Designing a minibinder against a LURP-one-related family protein

A leucine on a loop of the target, ringed by side chains from two binder helices, is the landmark of this site. The target is a LURP-one-related family protein from Erysipelothrix, and the binder is a helical minibinder of 90 residues. Structures and outcomes alike are computed, so a model's assessment of the interface settles each comparison, with nothing measured in a laboratory.

Target sequence: MKLYIKQKVFTIAEKFEVKNEFGETVFYCEGSFFRIPKKFTIYDKNHEIVGEVEKVMLTLMPRYVIRDSRREVTLRKQFTFLFSAYILDNIDWKLEGNFTAHKYRLLYGNTIIMSIDKHWFTWGDSYELDIRDEDDAILALGIVLAIDRILSDDHNTANSNVSN

Starting binder: NELFRKELARFFKSEIKEALEAGNLYVALTYTFLLEVLFGGAEEYKKLIREEAKKQGKSEEEVEEIIKKARKEQAKMVKEMLKEEEEEQQ

Predicted complex (target, then binder):
Amino acid sequence: MKLYIKQKVFTIAEKFEVKNEFGETVFYCEGSFFRIPKKFTIYDKNHEIVGEVEKVMLTLMPRYVIRDSRREVTLRKQFTFLFSAYILDNIDWKLEGNFTAHKYRLLYGNTIIMSIDKHWFTWGDSYELDIRDEDDAILALGIVLAIDRILSDDHNTANSNVSN
Amino acid sequence: NELFRKELARFFKSEIKEALEAGNLYVALTYTFLLEVLFGGAEEYKKLIREEAKKQGKSEEEVEEIIKKARKEQAKMVKEMLKEEEEEQQ
């Protein structure tokens, strides 16, 4: 299953569409206008709620909960003394790759659940999510959206005046 | 560790700005107090929060109650941070 999201969506949009390889809308995503996302809601083509991405408030480090119809997964960014890592709880999946470049994978052992990379096409610049199993699409999409929110917050703060 | 402190302070500042954009005084104050206690230099955020409280029409009594709750939450979060550091050293 292949899903496409326009690159400029990740910086400014609170509402956007996720399309398949034929340009058909598969999901509608909707979040907070003021960039305090209590929640992103994922709707199917019939405008029914199929998933949620919720920011956990009052945490020391970034944390999001992603839900589909059956599962709840927690994504957290852990700062360490040498680097930061993205960690998934409540599921035996791992994240590997270059997150700032939007070129990374979701793994279950040696199985690729989802990969994301840039895609140049006639519709303009997009990210392509290549998802092995359609049953994982909502969680995979939600994890990508949560990572993008963390990255967007880092960029906005880094572009502020320098502070010690 | 300087990198860790820099990243943590950046996150707190991001949370303050985000909370202010949403008009959430409690969250903005909680992270402002975290920033103050751990890093210092939070006066500009306190000023912005006072302005937002006025925009919302909050009474002094209402603001004082929010401050008390935010201080309690900030103290809880610092306690949790210290507990996690202790566990990592084991």

Each step mutates the template, meaning the best binder so far, and is compared with it.

1. Q: Binder Lys17, in helix 1, hydrogen-bonds to target Ser160. What does K17E do? A: The variant scores level with the template and is set aside. Glu17 loses the hydrogen bond and only grazes target Thr157. Elsewhere, binder Tyr31 gains packing against target Thr59, while binder Ala22 leaves target Ile36. The bond to Ser160 seems dispensable.

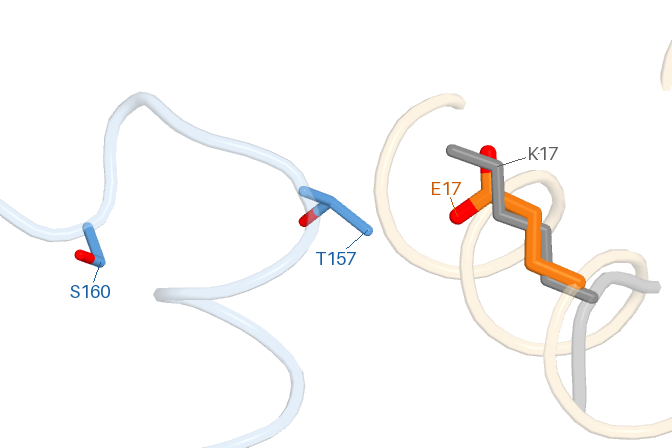
K17E near target Thr157 and Ser160, with the old side chain gray, the new one orange and target residues blue. Throughout, dashed lines are the polar contacts of just the one model drawn; the text goes by what most predictions agree on, which may be fewer bonds.

2. Q: In helix 1, binder Phe12 rests on target Leu60, while Glu21 has no lasting target contact. How do F12I and E21M fare together? A: They score below the template and are dropped. Met21 reaches target Phe34, but Ile12 has no stable partner. The shorter side chain probably leaves Leu60 less covered, although neither mutation is tested alone.

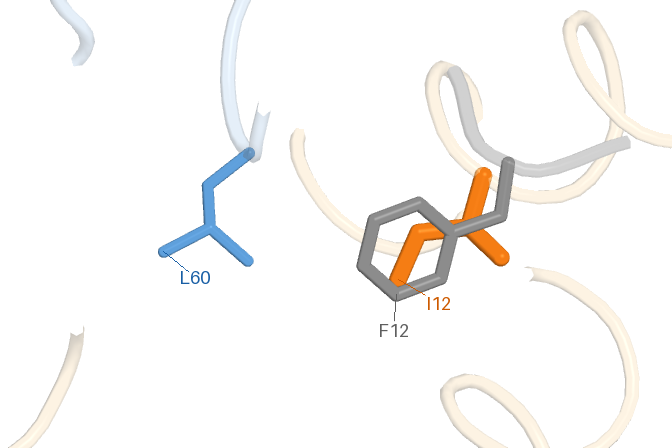
F12I beside target Leu60.

3. Q: Binder Met81, in helix 4, also lies against target Leu60. What follows from M81K? A: The design scores below the template, so methionine stays. Lys81 still touches Leu60, which suggests a chemical mismatch: a charged group is costly to hold beside a hydrophobic side chain.

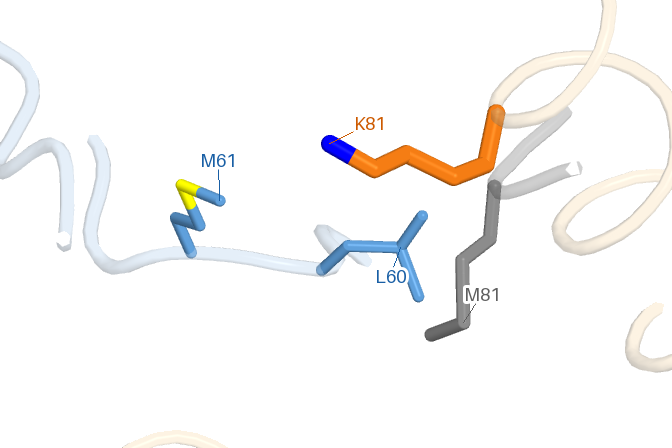
M81K with target Leu60 and Met61.

4. Q: From helix 2, binder Val27 contacts target Met57 and Leu58. How does V27Y compare? A: It scores above the template and replaces it. Tyr27 keeps both contacts and extends to target Ile36, while binder Phe11 picks up target Phe79. The larger aromatic side chain likely helps by bridging hydrophobic residues on separate target loops.

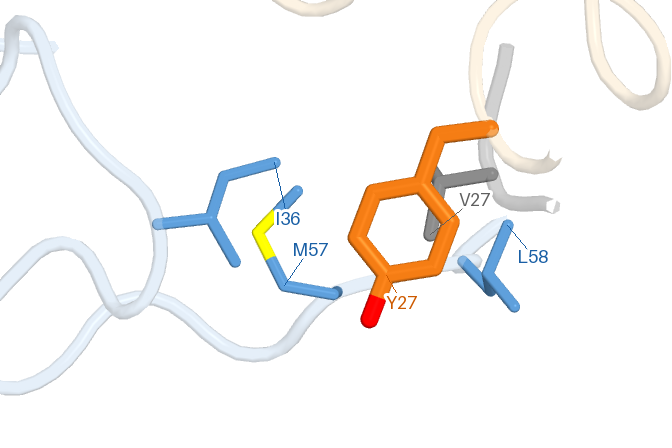
V27Y among target Ile36, Met57 and Leu58.

5. Q: Binder Arg10, in helix 1, brushes target Asp154 and Thr157. Does R10K make a difference? A: The two designs score about the same, and arginine remains. Lys10 settles more firmly against both residues, but one long, positive side chain apparently serves as well as the other.

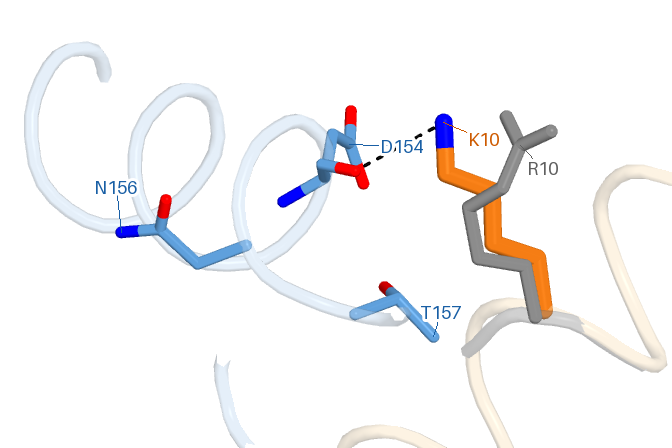
R10K near target Asp154, Asn156 and Thr157.

6. Q: Binder Glu7, in helix 1, touches target Phe79 and sits near the like charge of target Asp154, while binder Met81 meets target Leu60. What comes of E7N with M81L? A: Scoring above the template, the pair is carried forward. Asn7 keeps the Phe79 contact without the negative charge, and Leu81 stays on Leu60 and, unlike lysine, is hydrophobic. Reduced repulsion, a better nonpolar fit or both could account for the gain.

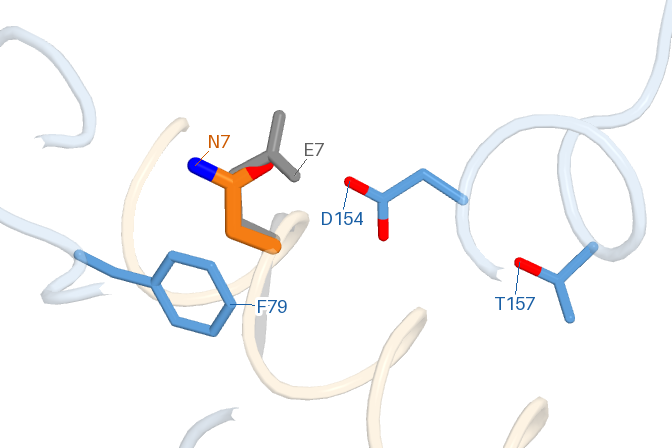
E7N with target Phe79, Asp154 and Thr157.

7. Q: Binder Thr30, in helix 2, leans on target Leu58. What is the effect of T30V? A: The result is essentially a tie, and threonine is retained. Val30 has a similar shape and makes the same contact, so the threonine hydroxyl seems to matter little.

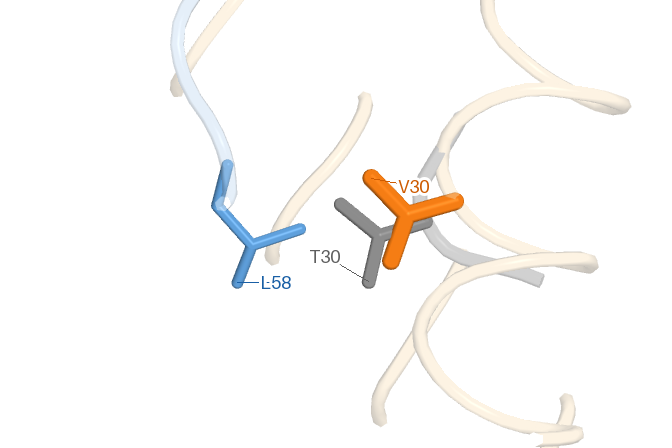
T30V beside target Leu58.

8. Q: Near the end of helix 4, binder Glu88 just reaches target Gln78. Where does E88Y place the design? A: It scores on a par with the template and is not kept. Tyr88 lies against target Phe81, and binder Arg10 forms a salt bridge with target Asp154. The contacts do not explain why these additions bring no gain.

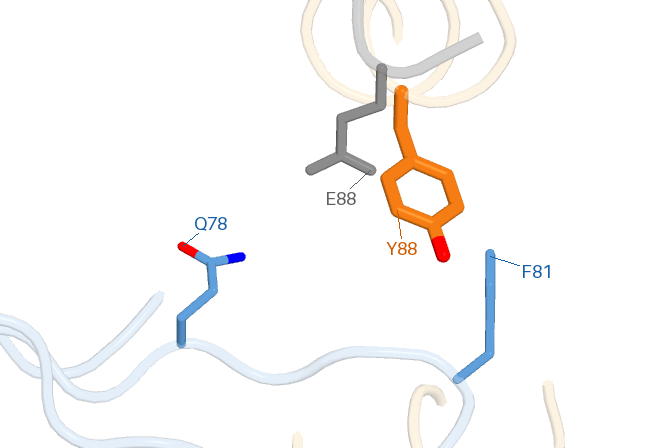
E88Y with target Gln78 and Phe81.

9. Q: Binder Met77, in helix 4, stretches along target Leu58, Thr59 and Leu60. What happens with M77W? A: This variant scores far below the template and is discarded. Trp77 touches Thr59 and Leu60 but misses Leu58, and binder Phe11 loses target Phe79. A rigid, bulky ring probably cannot follow the loop as flexible methionine does.

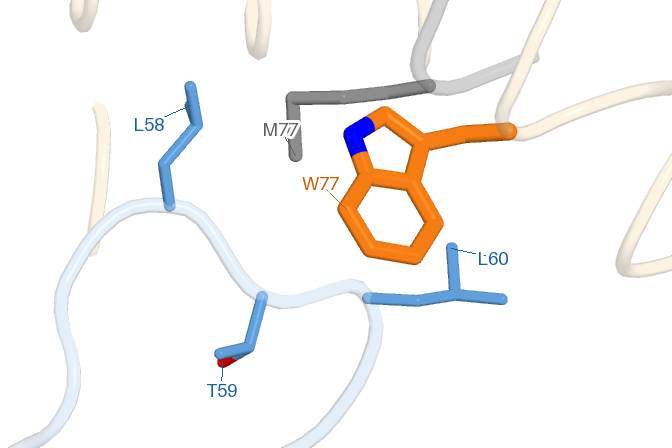
M77W along target Leu58, Thr59 and Leu60.

10. Q: In helix 1, binder Phe11 nestles among target Leu60, Met61, Pro62 and Phe79. How does F11Q fare? A: It falls far below the template, which keeps phenylalanine. Gln11 retains only Pro62. Binder Glu15 is no longer near the like charge of target Asp153, but any relief appears outweighed by the loss of an aromatic ring from this hydrophobic patch.

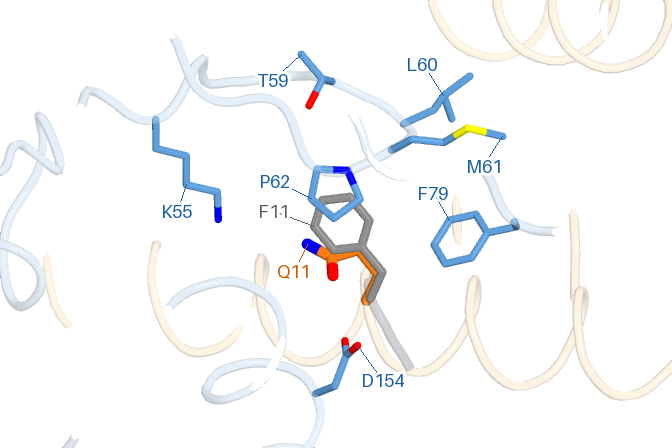
F11Q with surrounding target residues, including Leu60, Met61, Pro62 and Phe79.

11. Q: Binder Asn24, in the loop after helix 1, skims target Ile36, and binder Met77 spans target Leu58 to Leu60. What do N24Y and M77I do together? A: The pair scores far below the template, and neither is kept. Tyr24 lies against Ile36 and hydrogen-bonds to its backbone, and binder Leu8 gains Leu60, but Ile77 reaches Leu60 alone. Lost coverage of the loop is a plausible cause, as with M77W, though N24Y may contribute.

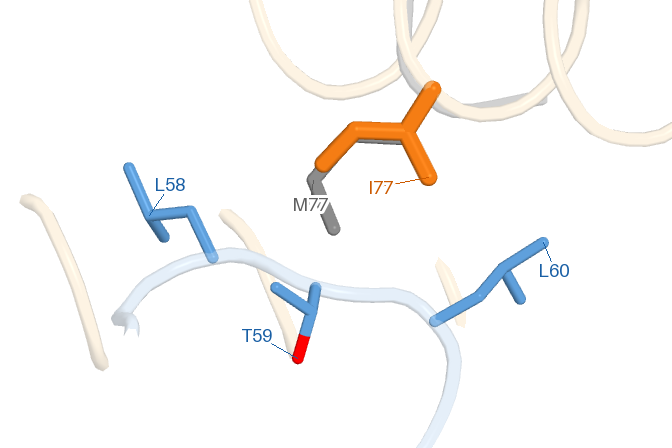
M77I beside target Leu58, Thr59 and Leu60.

12. Q: Binder Glu84, in helix 4, makes no consistent contact with the target. What does E84M bring? A: The design scores above the template and takes its place. Met84 meets target Met61. Exchanging a charge for a flexible nonpolar chain likely extends the hydrophobic face formed by binder Met77 and Leu81 by another helical turn.

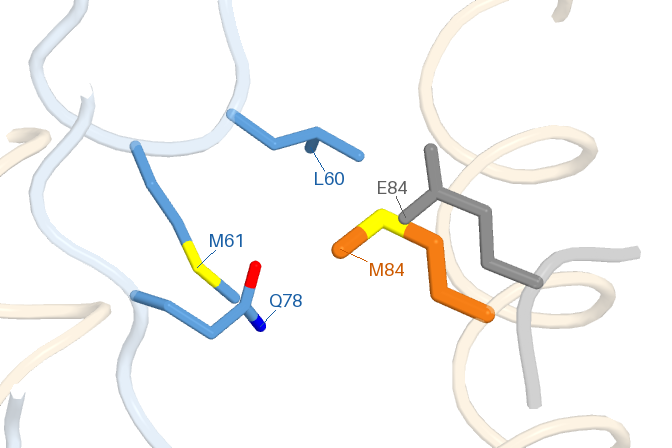
E84M near target Leu60, Met61 and Gln78.

13. Q: Binder Glu88 now rests against target Thr80 and Phe81. How does E88Q compare? A: It scores about even with the template, so glutamate stays. Gln88 keeps Thr80 and hydrogen-bonds to the backbone of target Phe79, but gives up Phe81. Together with E88Y, this suggests a tolerant position at the rim of the interface.

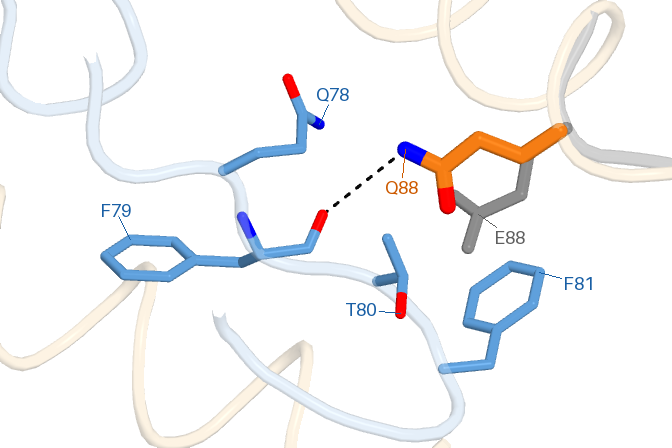
E88Q with target Gln78, Phe79, Thr80 and Phe81.

14. Q: Binder Glu51, in helix 3, has no regular partner on the target. What does the charge reversal E51K do? A: The score hardly moves, and the template stands. Lys51 finds no partner either, presumably lying too far away for its charge to matter.

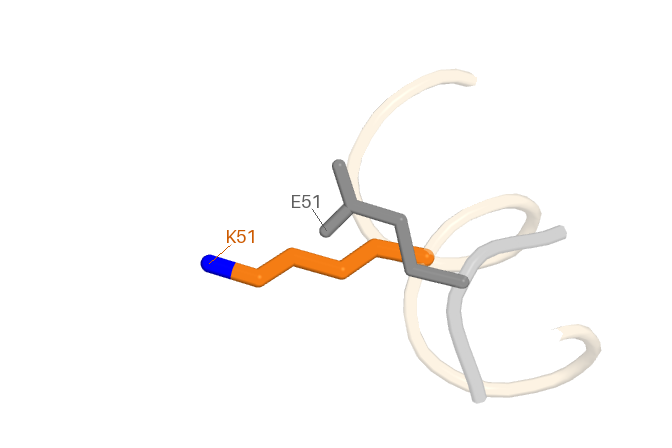
E51K, with no target residue near enough to be drawn.

15. Q: Binder Val78, in helix 4, lacks any persistent target contact. What comes of V78L? A: Scoring level with the template, it is left behind. Leu78 also fails to engage the target, so added hydrophobic bulk seems of little use at this position.

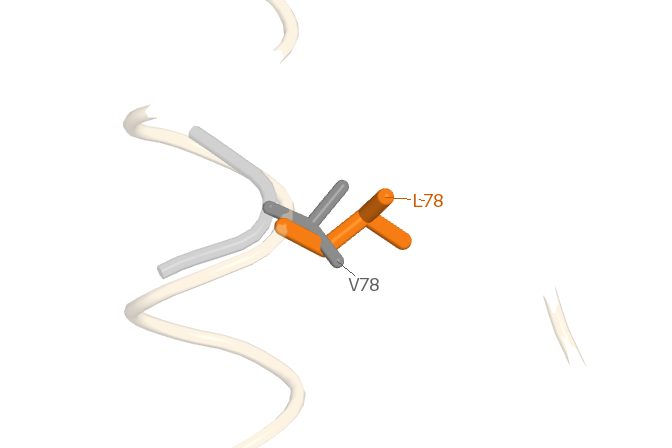
V78L, with no target residue within drawing range.

16. Q: Binder Glu18, in helix 1, touches target Lys38, forms a salt bridge with target Lys55 and lies near target Asp153. How does E18D fare? A: Variant and template score much alike, and glutamate is retained. Asp18 forms salt bridges with both lysines but remains close to the like charge of Asp153. Either acid appears to suit this spot.

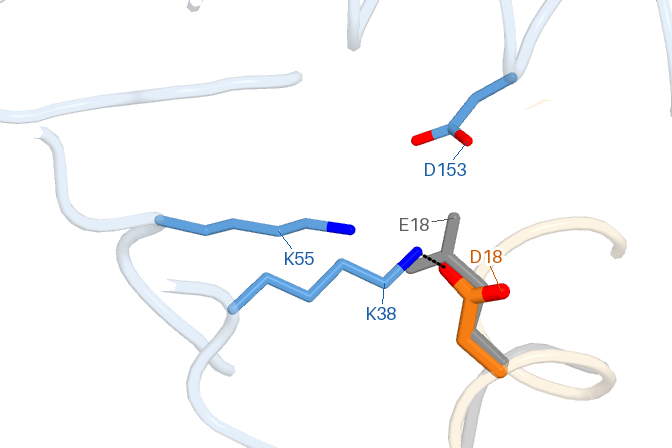
E18D among target Lys38, Lys55 and Asp153.

17. Q: In helix 1, binder Arg10 contacts target Thr157, while binder Glu15 pairs with target Lys55 near the negative target Asp153. What follows from R10L with E15D? A: The combination scores far below the template and is dropped. Leu10 keeps Thr157, and Asp15 keeps the salt bridge while avoiding Asp153. However, binder Phe4 loses target Thr80, and binder Leu8 loses target Met61 and Phe79. Helix 1 may sit less snugly, but the effect cannot be assigned to either mutation.

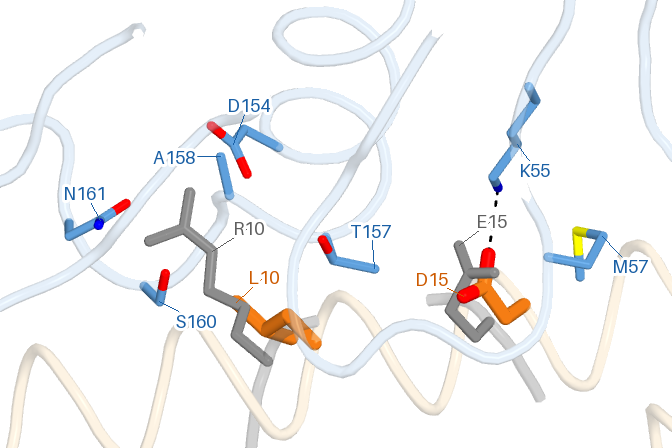
R10L and E15D with nearby target residues, including Lys55, Asp154 and Thr157.

18. Q: Binder Phe11 contacts target Leu60, Met61, Pro62 and Phe79, and binder Tyr27 covers target Ile36, Met57 and Leu58. What happens with F11H and Y27D? A: Together they score far below the template, which is unchanged. His11 keeps Met61 and Pro62 and hydrogen-bonds to the backbone of target Thr59 and Leu60, but loses packing against Leu60 and Phe79. Asp27 holds only Leu58. Binder Arg10 and Glu85 gain target Asp154 and Phe81, respectively. The new contacts probably cannot replace the lost hydrophobic burial, although each mutation's share is unknown.

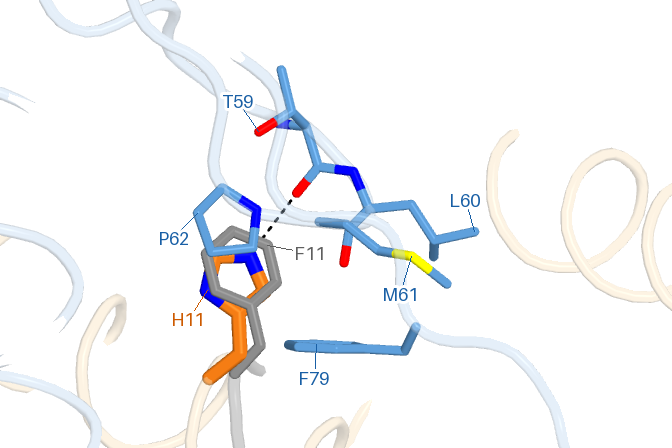
F11H with target Thr59, Leu60, Met61, Pro62 and Phe79.

The best design overall is the template from step 12, carrying E7N, V27Y, M81L and E84M. It scores far above the starting binder, and its interface is predicted with confidence.

Final binder: NELFRKNLARFFKSEIKEALEAGNLYYALTYTFLLEVLFGGAEEYKKLIREEAKKQGKSEEEVEEIIKKARKEQAKMVKELLKMEEEEQQ

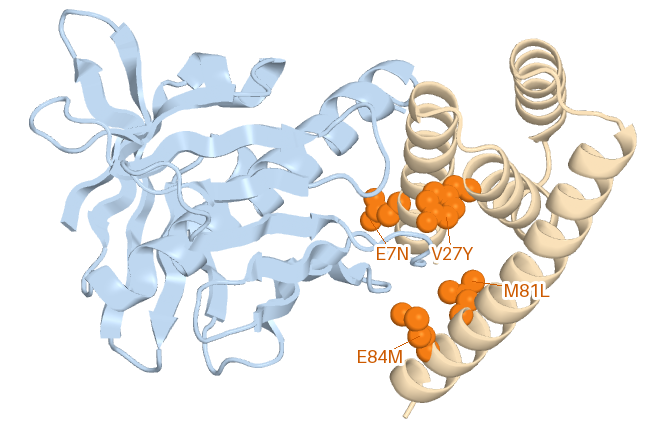
The final complex, with the target pale blue, the binder pale orange and the side chains changed by E7N, V27Y, M81L and E84M as orange spheres.

The predictions favor a binder that surrounds the target loop from Met57 to Pro62 with well-fitted hydrophobic side chains. On the binder, this means phenylalanine at 11, tyrosine at 27 to reach target Ile36, flexible methionine at 77, and nonpolar residues at 81 and 84 against target Leu60 and Met61. Binder Phe12 is probably worth keeping too. Binder Phe4, Leu8, Tyr26 and Tyr31 also line the interface, though no step mutates them.

At the polar edge, the best design has neutral asparagine at 7, arginine at 10, and glutamates at 15 and 18 facing target Lys55. Lysine at 10 or aspartate at 18 does about as well, while the evidence for 7 and 15 comes only from paired mutations. The substitutions tried at 17, 30, 51, 78 and 88 change little. The predictions argue against a polar residue at 11, lysine at 81, a bulky ring or possibly a branched side chain at 77, and the pairs R10L with E15D and F11H with Y27D. Across this site, they favor preserving hydrophobic coverage over adding hydrogen bonds or salt bridges.